The target was a hemerythrin-like domain-containing protein from Sphingomonas.

Target sequence: MAKPMRWHVIDEIDVVGLVSDHAALDRLCDRLEQHADWLPQRPSPREADALRADLRVALGRHVVREERLFTRVFAGSLAQPLCHTLIGQITAGHSACLAQSEDIVAALQPDAGATLCPEAFGYMLRCFFQGCRQAMAFEELALLALAGDRLTPAARAVLTQRLAAGAG

Starting minibinder sequence: MRRRMAERRTLIKAAQSLINFLSNVKKDAIAELERRERNGSGSSDELKEQKEFIEEVSSVIELLEIYLDLLQELDREDEERERRRRR

Modelled complex:
Amino acid sequence: MAKPMRWHVIDEIDVVGLVSDHAALDRLCDRLEQHADWLPQRPSPREADALRADLRVALGRHVVREERLFTRVFAGSLAQPLCHTLIGQITAGHSACLAQSEDIVAALQPDAGATLCPEAFGYMLRCFFQGCRQAMAFEELALLALAGDRLTPAARAVLTQRLAAGAG
Amino acid sequence: MRRRMAERRTLIKAAQSLINFLSNVKKDAIAELERRERNGSGSSDELKEQKEFIEEVSSVIELLEIYLDLLQELDREDEERERRRRR
């Protein structure tokens, strides 16, 4: 029996899942940016609870799913040193985002002790949403630029349209 | 307009980061190729494949640089329009 064909083709469903996760994180980043713009006014207790929940669940789940996707895509197809280095950079970016999100979650607790001054809290928020947006853009560009023929035409179109919209 | 410019600047940073990443990959691949050629290691086919890899990475870098130049030009055009409107 002949060897099976390679099945590491990234189809539209995998890319739509990635883009859907990134859209959800974009909305979270937008909410955090609004609160950074409104400082010194802090989020209401209800909004703080919602932000903490979304940071814990949405970011953690996304990181796990995305690292699995990039490992599947690149570990099988790129020269091993390129794959290792790319995955390492993506993983380091995820670790930084998770650490920053933990700091924000702590700062949003109902009795966050000596209270971070508004300028420091704003800096914390801006570091997170700017870094998160940059990481998502890097990941989408890397997938489009480096996945090659493993993207179906429909998958490529989804990424191309998303990146074109951001360019203006 | 300001939201669009912020999104574009995020793309500029991401594109630059990816170019820097690939440039380091290319640099390392060239150094390894030169070492192999100097030492006579590797088959003729393996050396050819390494050269083709370097050319492929170079082509991707060049396309990303064109994209980056476009984004930066759009950014400069928007900044010029904003300066004129503020007067």

All structures and binding effects described here came from computation rather than measurement.

## Variant 1: A15K

A15K, in the binder's first helix, was predicted to weaken binding greatly relative to the starting design, the first reference. The alanine had only grazed the target's L141, and with lysine the binder could not be placed reliably. A long, charged side chain probably fitted badly beside that leucine.

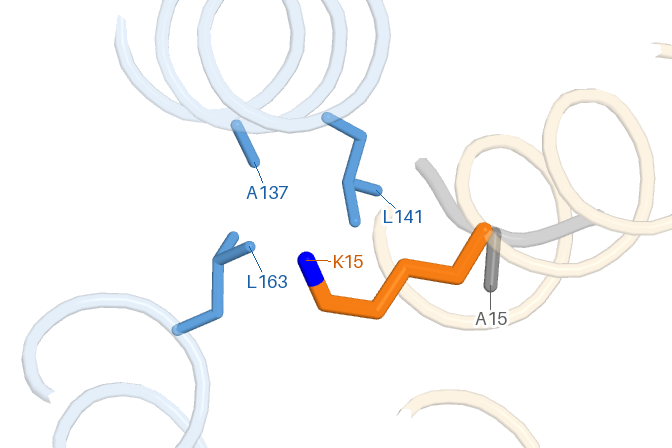
A15K near target residues A137, L141 and L163, with the old side chain gray, the new one orange and the target's residues blue. Dashes in these pictures mark polar contacts in a single prediction; a bond that most other predictions lack is treated as absent in the text.

## Variant 2: K13Y and L71Y

Pairing K13Y in the first helix with L71Y in the second gave a poorer predicted binder. The tyrosines kept their predecessors' target partners, Q134 and A167 respectively, while the binder's Y67 lost contact with target L141. The rings found no new partners, though neither edit could be blamed alone.

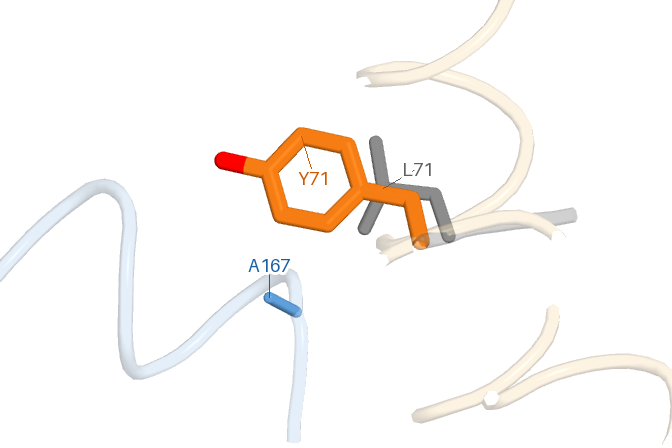
L71Y beside the target's A167.

## Variant 3: A14L

A14L was predicted to be very harmful. The first-helix alanine had rested against the target's A137 and F138, and leucine left no dependable binding arrangement. The surfaces likely met so closely here that there was room for little more than a methyl group.

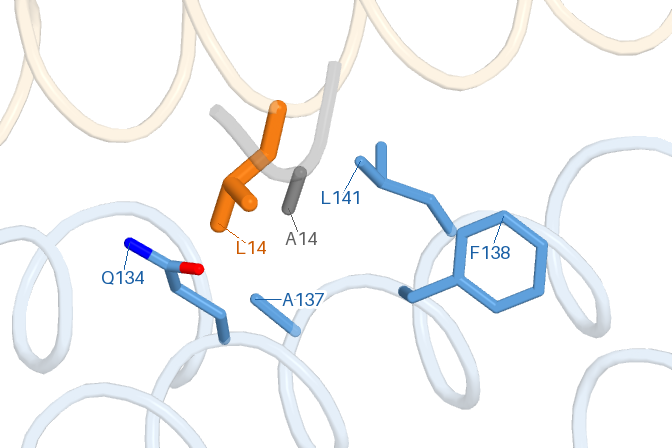
A14L with target residues Q134, A137, F138 and L141.

## Variant 4: L22Y

With L22Y, further along the first helix, predicted binding was sharply reduced. Leucine had made a hydrophobic contact with the target's L146, whereas the variant had no convincing position on the target. Tyrosine's rigid ring and polar tip may have been hard to accommodate.

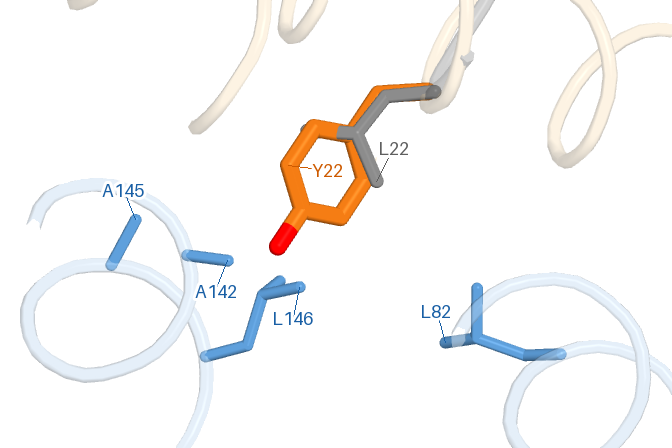
L22Y overlaid on the reference's pose, near target residues L82, A142, A145 and L146.

## Variant 5: L11H and Y67R

Together, L11H and Y67R were predicted to strengthen binding, and this variant became the reference. In the first helix, L11 had touched the target's G166 and A167; histidine kept G166 and exchanged A167 for L163. In the second, Y67 had leaned on target L141, while arginine only brushed L141 and L163.

Elsewhere, the binder's S17 gained a hydrogen bond to target Q134 and its L64 reached target L141, although its R3 lost a salt bridge to target D30. The benefit may have come from this wider resettling, and could not be assigned to either edit.

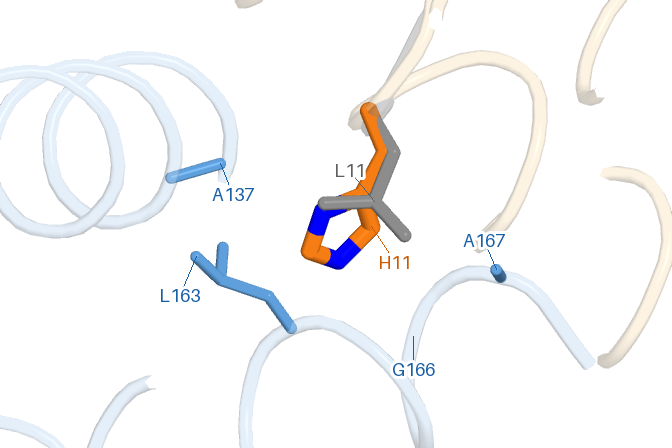
L11H among target residues A137, L163, G166 and A167.

## Variant 6: L64F

L64F, in the second helix, made a much poorer predicted binder. Leucine had sat against the target's L141, but phenylalanine yielded no trustworthy complex. Leucine's shape may have suited this spot better than a flat ring, though no contacts were available to show why.

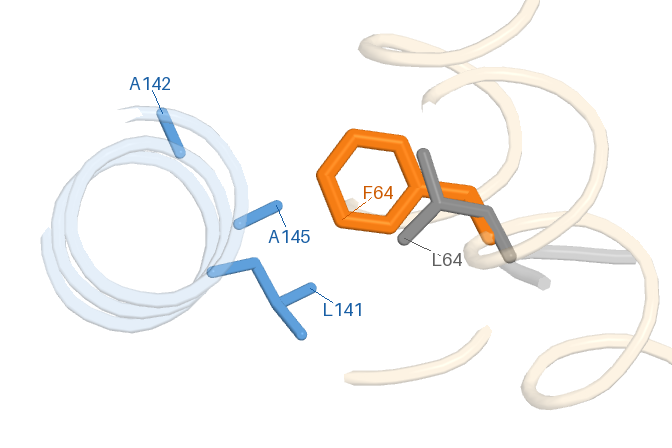
L64F near the target's L141, A142 and A145.

## Variant 7: E7W, K13G and S23A

The first-helix edits E7W, K13G and S23A were predicted to be helpful as a group, and all entered the reference. E7 had hardly reached the target's A165 and G166, whereas tryptophan lay against L163 and G166. Glycine replaced lysine's packing against target Q134 with a backbone hydrogen bond to it. Position 23 had no lasting target contact before or after.

The binder's R2 also gained salt bridges to target E33 and D37, while its R4, H11 and L71 lost contacts with the target's G166–G168 tail. Tryptophan's broad nonpolar face was a plausible contributor, but it was not tested alone.

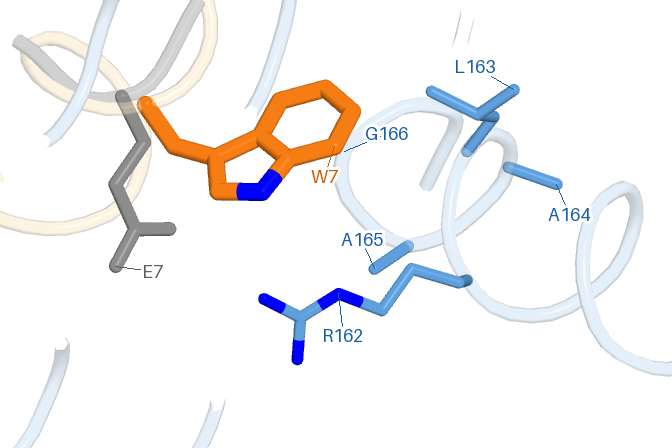
E7W alongside target residues R162 through G166.

## Variant 8: F21L

Predicted binding was improved by F21L, which was carried into the reference. This first-helix phenylalanine had contacted the target's L82, T85 and L86; leucine contacted T85, L86 and Q89. The binder's L22, V25 and V60 gained packing against target L82, T85 and L146 respectively, though its R2 lost the salt bridge to target E33. A smaller, still hydrophobic side chain apparently let its neighbors settle closer.

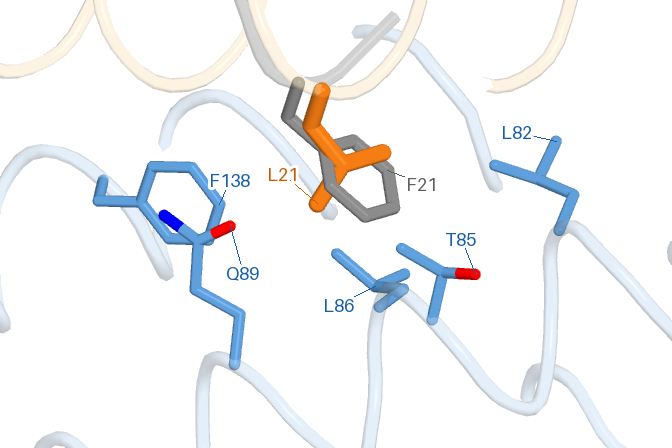
F21L with target residues L82, T85, L86, Q89 and F138.

## Variant 9: F53L and L64Y

The variant with F53L and L64Y, both in the second helix, was inferior by the score. Position 53 kept the target's A79 but lost L82, and the binder's L22 lost that leucine too. Tyrosine at 64 retained target L141 and added A145, so a ring could fit there in this setting. Thinner coverage of L82 may have outweighed that addition.

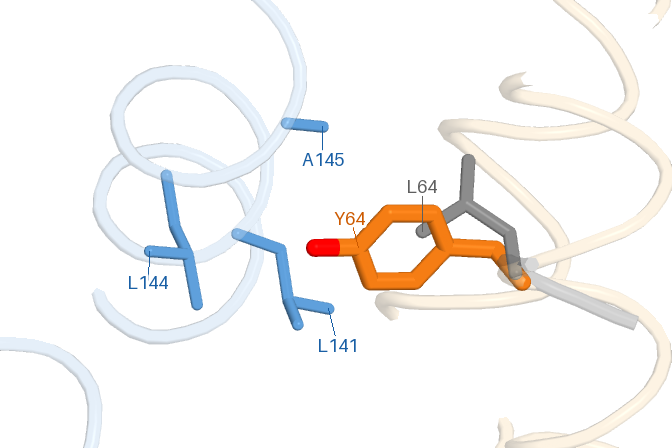
L64Y beside the target's L141, L144 and A145.

## Variant 10: L22G

L22G was predicted to weaken binding. Leucine had bridged the target's L82 and L146, and glycine made no persistent contact. Lost hydrophobic packing was the likely cost, perhaps compounded by glycine's tendency to loosen a helix.

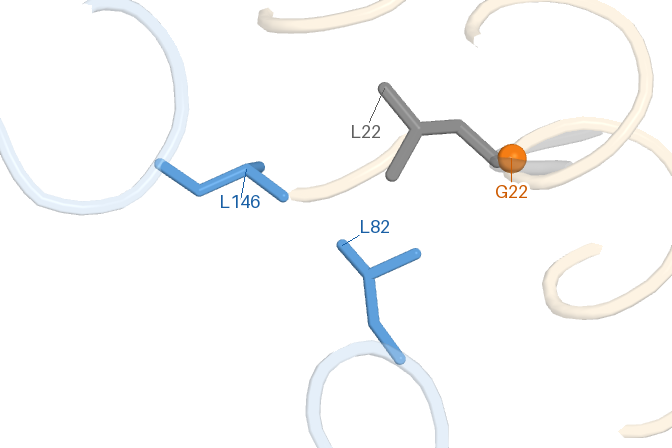
L22G with the target's L82 and L146.

## Variant 11: V57L, V60Y and E80A

After the second-helix edits V57L, V60Y and E80A, predicted binding was essentially unchanged, and the reference stayed. Position 57 went from no stable contact to skimming the target's L82, tyrosine at 60 met target L146 as valine had, and position 80 remained out of contact. The binder's L22 lost target L146, so the extra bulk seemed to redistribute packing without adding much.

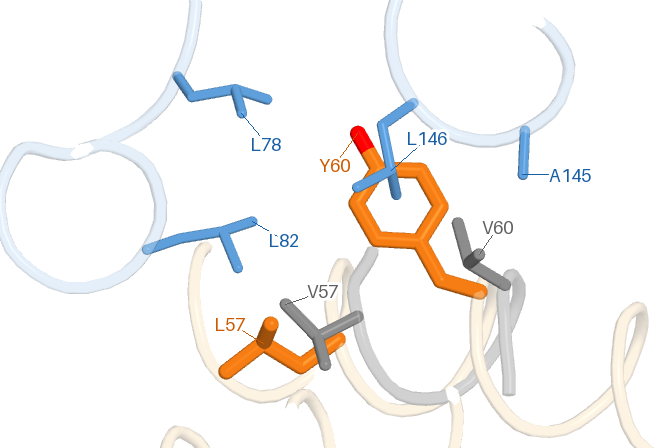
V60Y and V57L near target residues L78, L82, A145 and L146.

## Variant 12: T10Y, A14S and R67V

Combining T10Y, A14S and R67V was predicted to be very harmful. Tyrosine kept threonine's target partners R133 and Q134, adding Q130 and a backbone hydrogen bond to Q134. Serine stayed against target A137 and F138 and formed hydrogen bonds with Q134 and F138.

In the reference, however, R67 had come to rest on target L141 and hydrogen-bond to the backbone of L163, and valine merely grazed L163. The binder's W7 also lost L163, and its G13 lost the bond to Q134. The new polar contacts perhaps could not repay those losses and the cost of burying a hydroxyl.

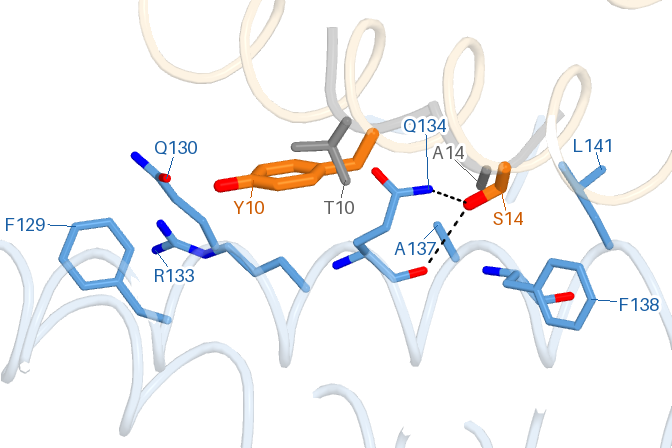
A14S and T10Y with target residues including Q130, R133, Q134, A137 and F138.

## Variant 13: R4Y, L21E and L74F

R4Y, L21E and L74F produced a far poorer predicted binder, whose placement was unresolved. Previously, R4 had only brushed the target's G166, L74 had lacked a regular partner, and L21 had nestled against target T85, L86 and Q89. A charge in that partly hydrophobic site was the likeliest cause, although it was not isolated.

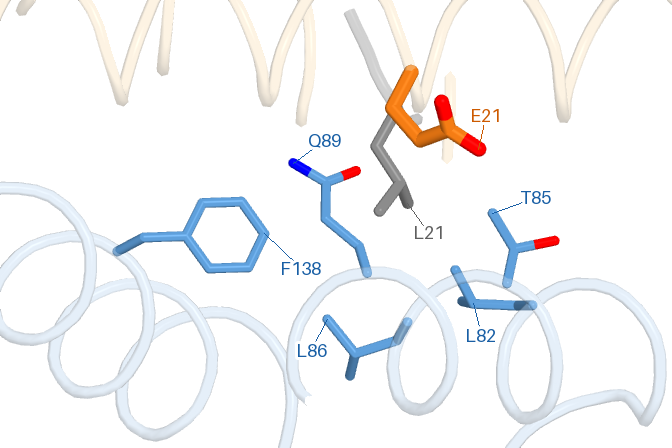
L21E overlaid on the reference's pose, near target residues L82, T85, L86, Q89 and F138.

## Variant 14: G13A, L18M and F53M

G13A, L18M and F53M were predicted to be harmless together, but brought no clear gain and were not kept. Alanine packed against the target's Q134 in place of glycine's hydrogen bond. Methionine at 18, flexible and nonpolar, preserved leucine's contacts with target F138, L141 and A142. Position 53 kept target A79 but lost L82, and the binder's L22 lost target L146, suggesting neither contact was indispensable.

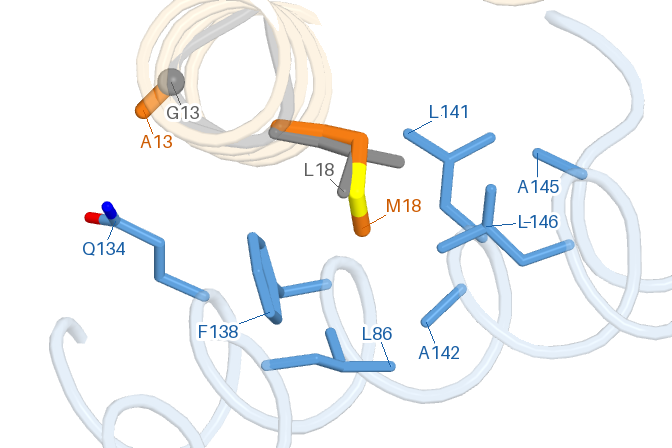
L18M and G13A with target residues including Q134, F138, L141 and A142.

## Variant 15: H11L, L21K and F53I

With H11L, L21K and F53I, predicted binding was greatly reduced. Position 11 switched from the target's A137 to L141, and position 53 kept only A79. Lysine at 21 still met target T85 and Q89, hydrogen-bonding to the latter, but lost L86. The binder's W7 and L64 changed partners, and its G13 lost the bond to target Q134. Charge at 21 was again a suspect, amid broader rearrangement.

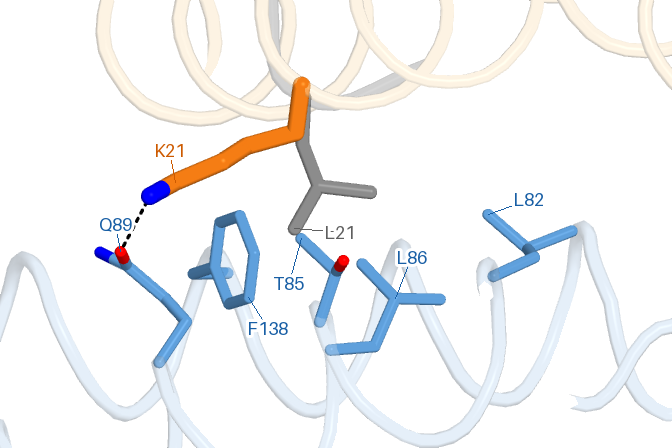
L21K among target residues L82, T85, L86, Q89 and F138.

## Variant 16: L21E, L22I and V60F

The variant carrying L21E, L22I and V60F was far inferior by the score. Glutamate kept the target's T85 but lost L86 and Q89, isoleucine kept L82 but lost L146, and phenylalanine reached L82 as well as L146. New contacts from the binder's R8 to target G166, and from its L18 to target L86, did not compensate. Every variant with a charge at 21 fared badly, which pointed to that position, although other edits were always present.

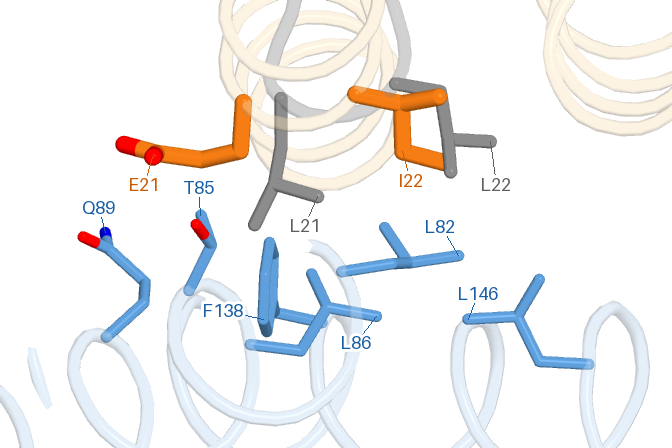
L21E and L22I with target residues including L82, T85, L86, Q89 and L146.

## What this target wants

The best design was variant 8, a far better predicted binder than the start, with a confidently modelled interface. It carried E7W, L11H, K13G, F21L, S23A and Y67R.

Final sequence: MRRRMAWRRTHIGAAQSLINLLANVKKDAIAELERRERNGSGSSDELKEQKEFIEEVSSVIELLEIRLDLLQELDREDEERERRRRR

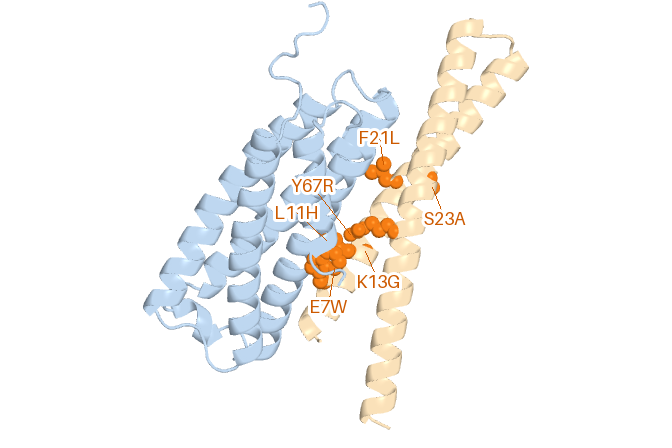
The final complex, with the target pale blue, the binder pale orange and side chains that differ from the start as orange spheres.

The predictions favored a closely fitted hydrophobic face on the binder's first helix. That meant a small alanine at 14 against target A137 and F138, and leucine at 18 against target F138, L141 and A142, with methionine apparently tolerated. Leucine did best at 21, facing target T85, L86 and Q89, and at 22, spanning target L82 and L146. From the second helix, F53, V60 and L64 added nonpolar support. The binder's W7, H11, G13 and R67 engaged the target around Q134, A137 and L163, though they were favored only in combinations.

The predictions argued against lysine at binder position 15, leucine at 14, tyrosine or glycine at 22, phenylalanine at 64 and, probably, either charge at 21. Overall, they rewarded side chains of fitting size and polarity more than added bulk or extra hydrogen bonds.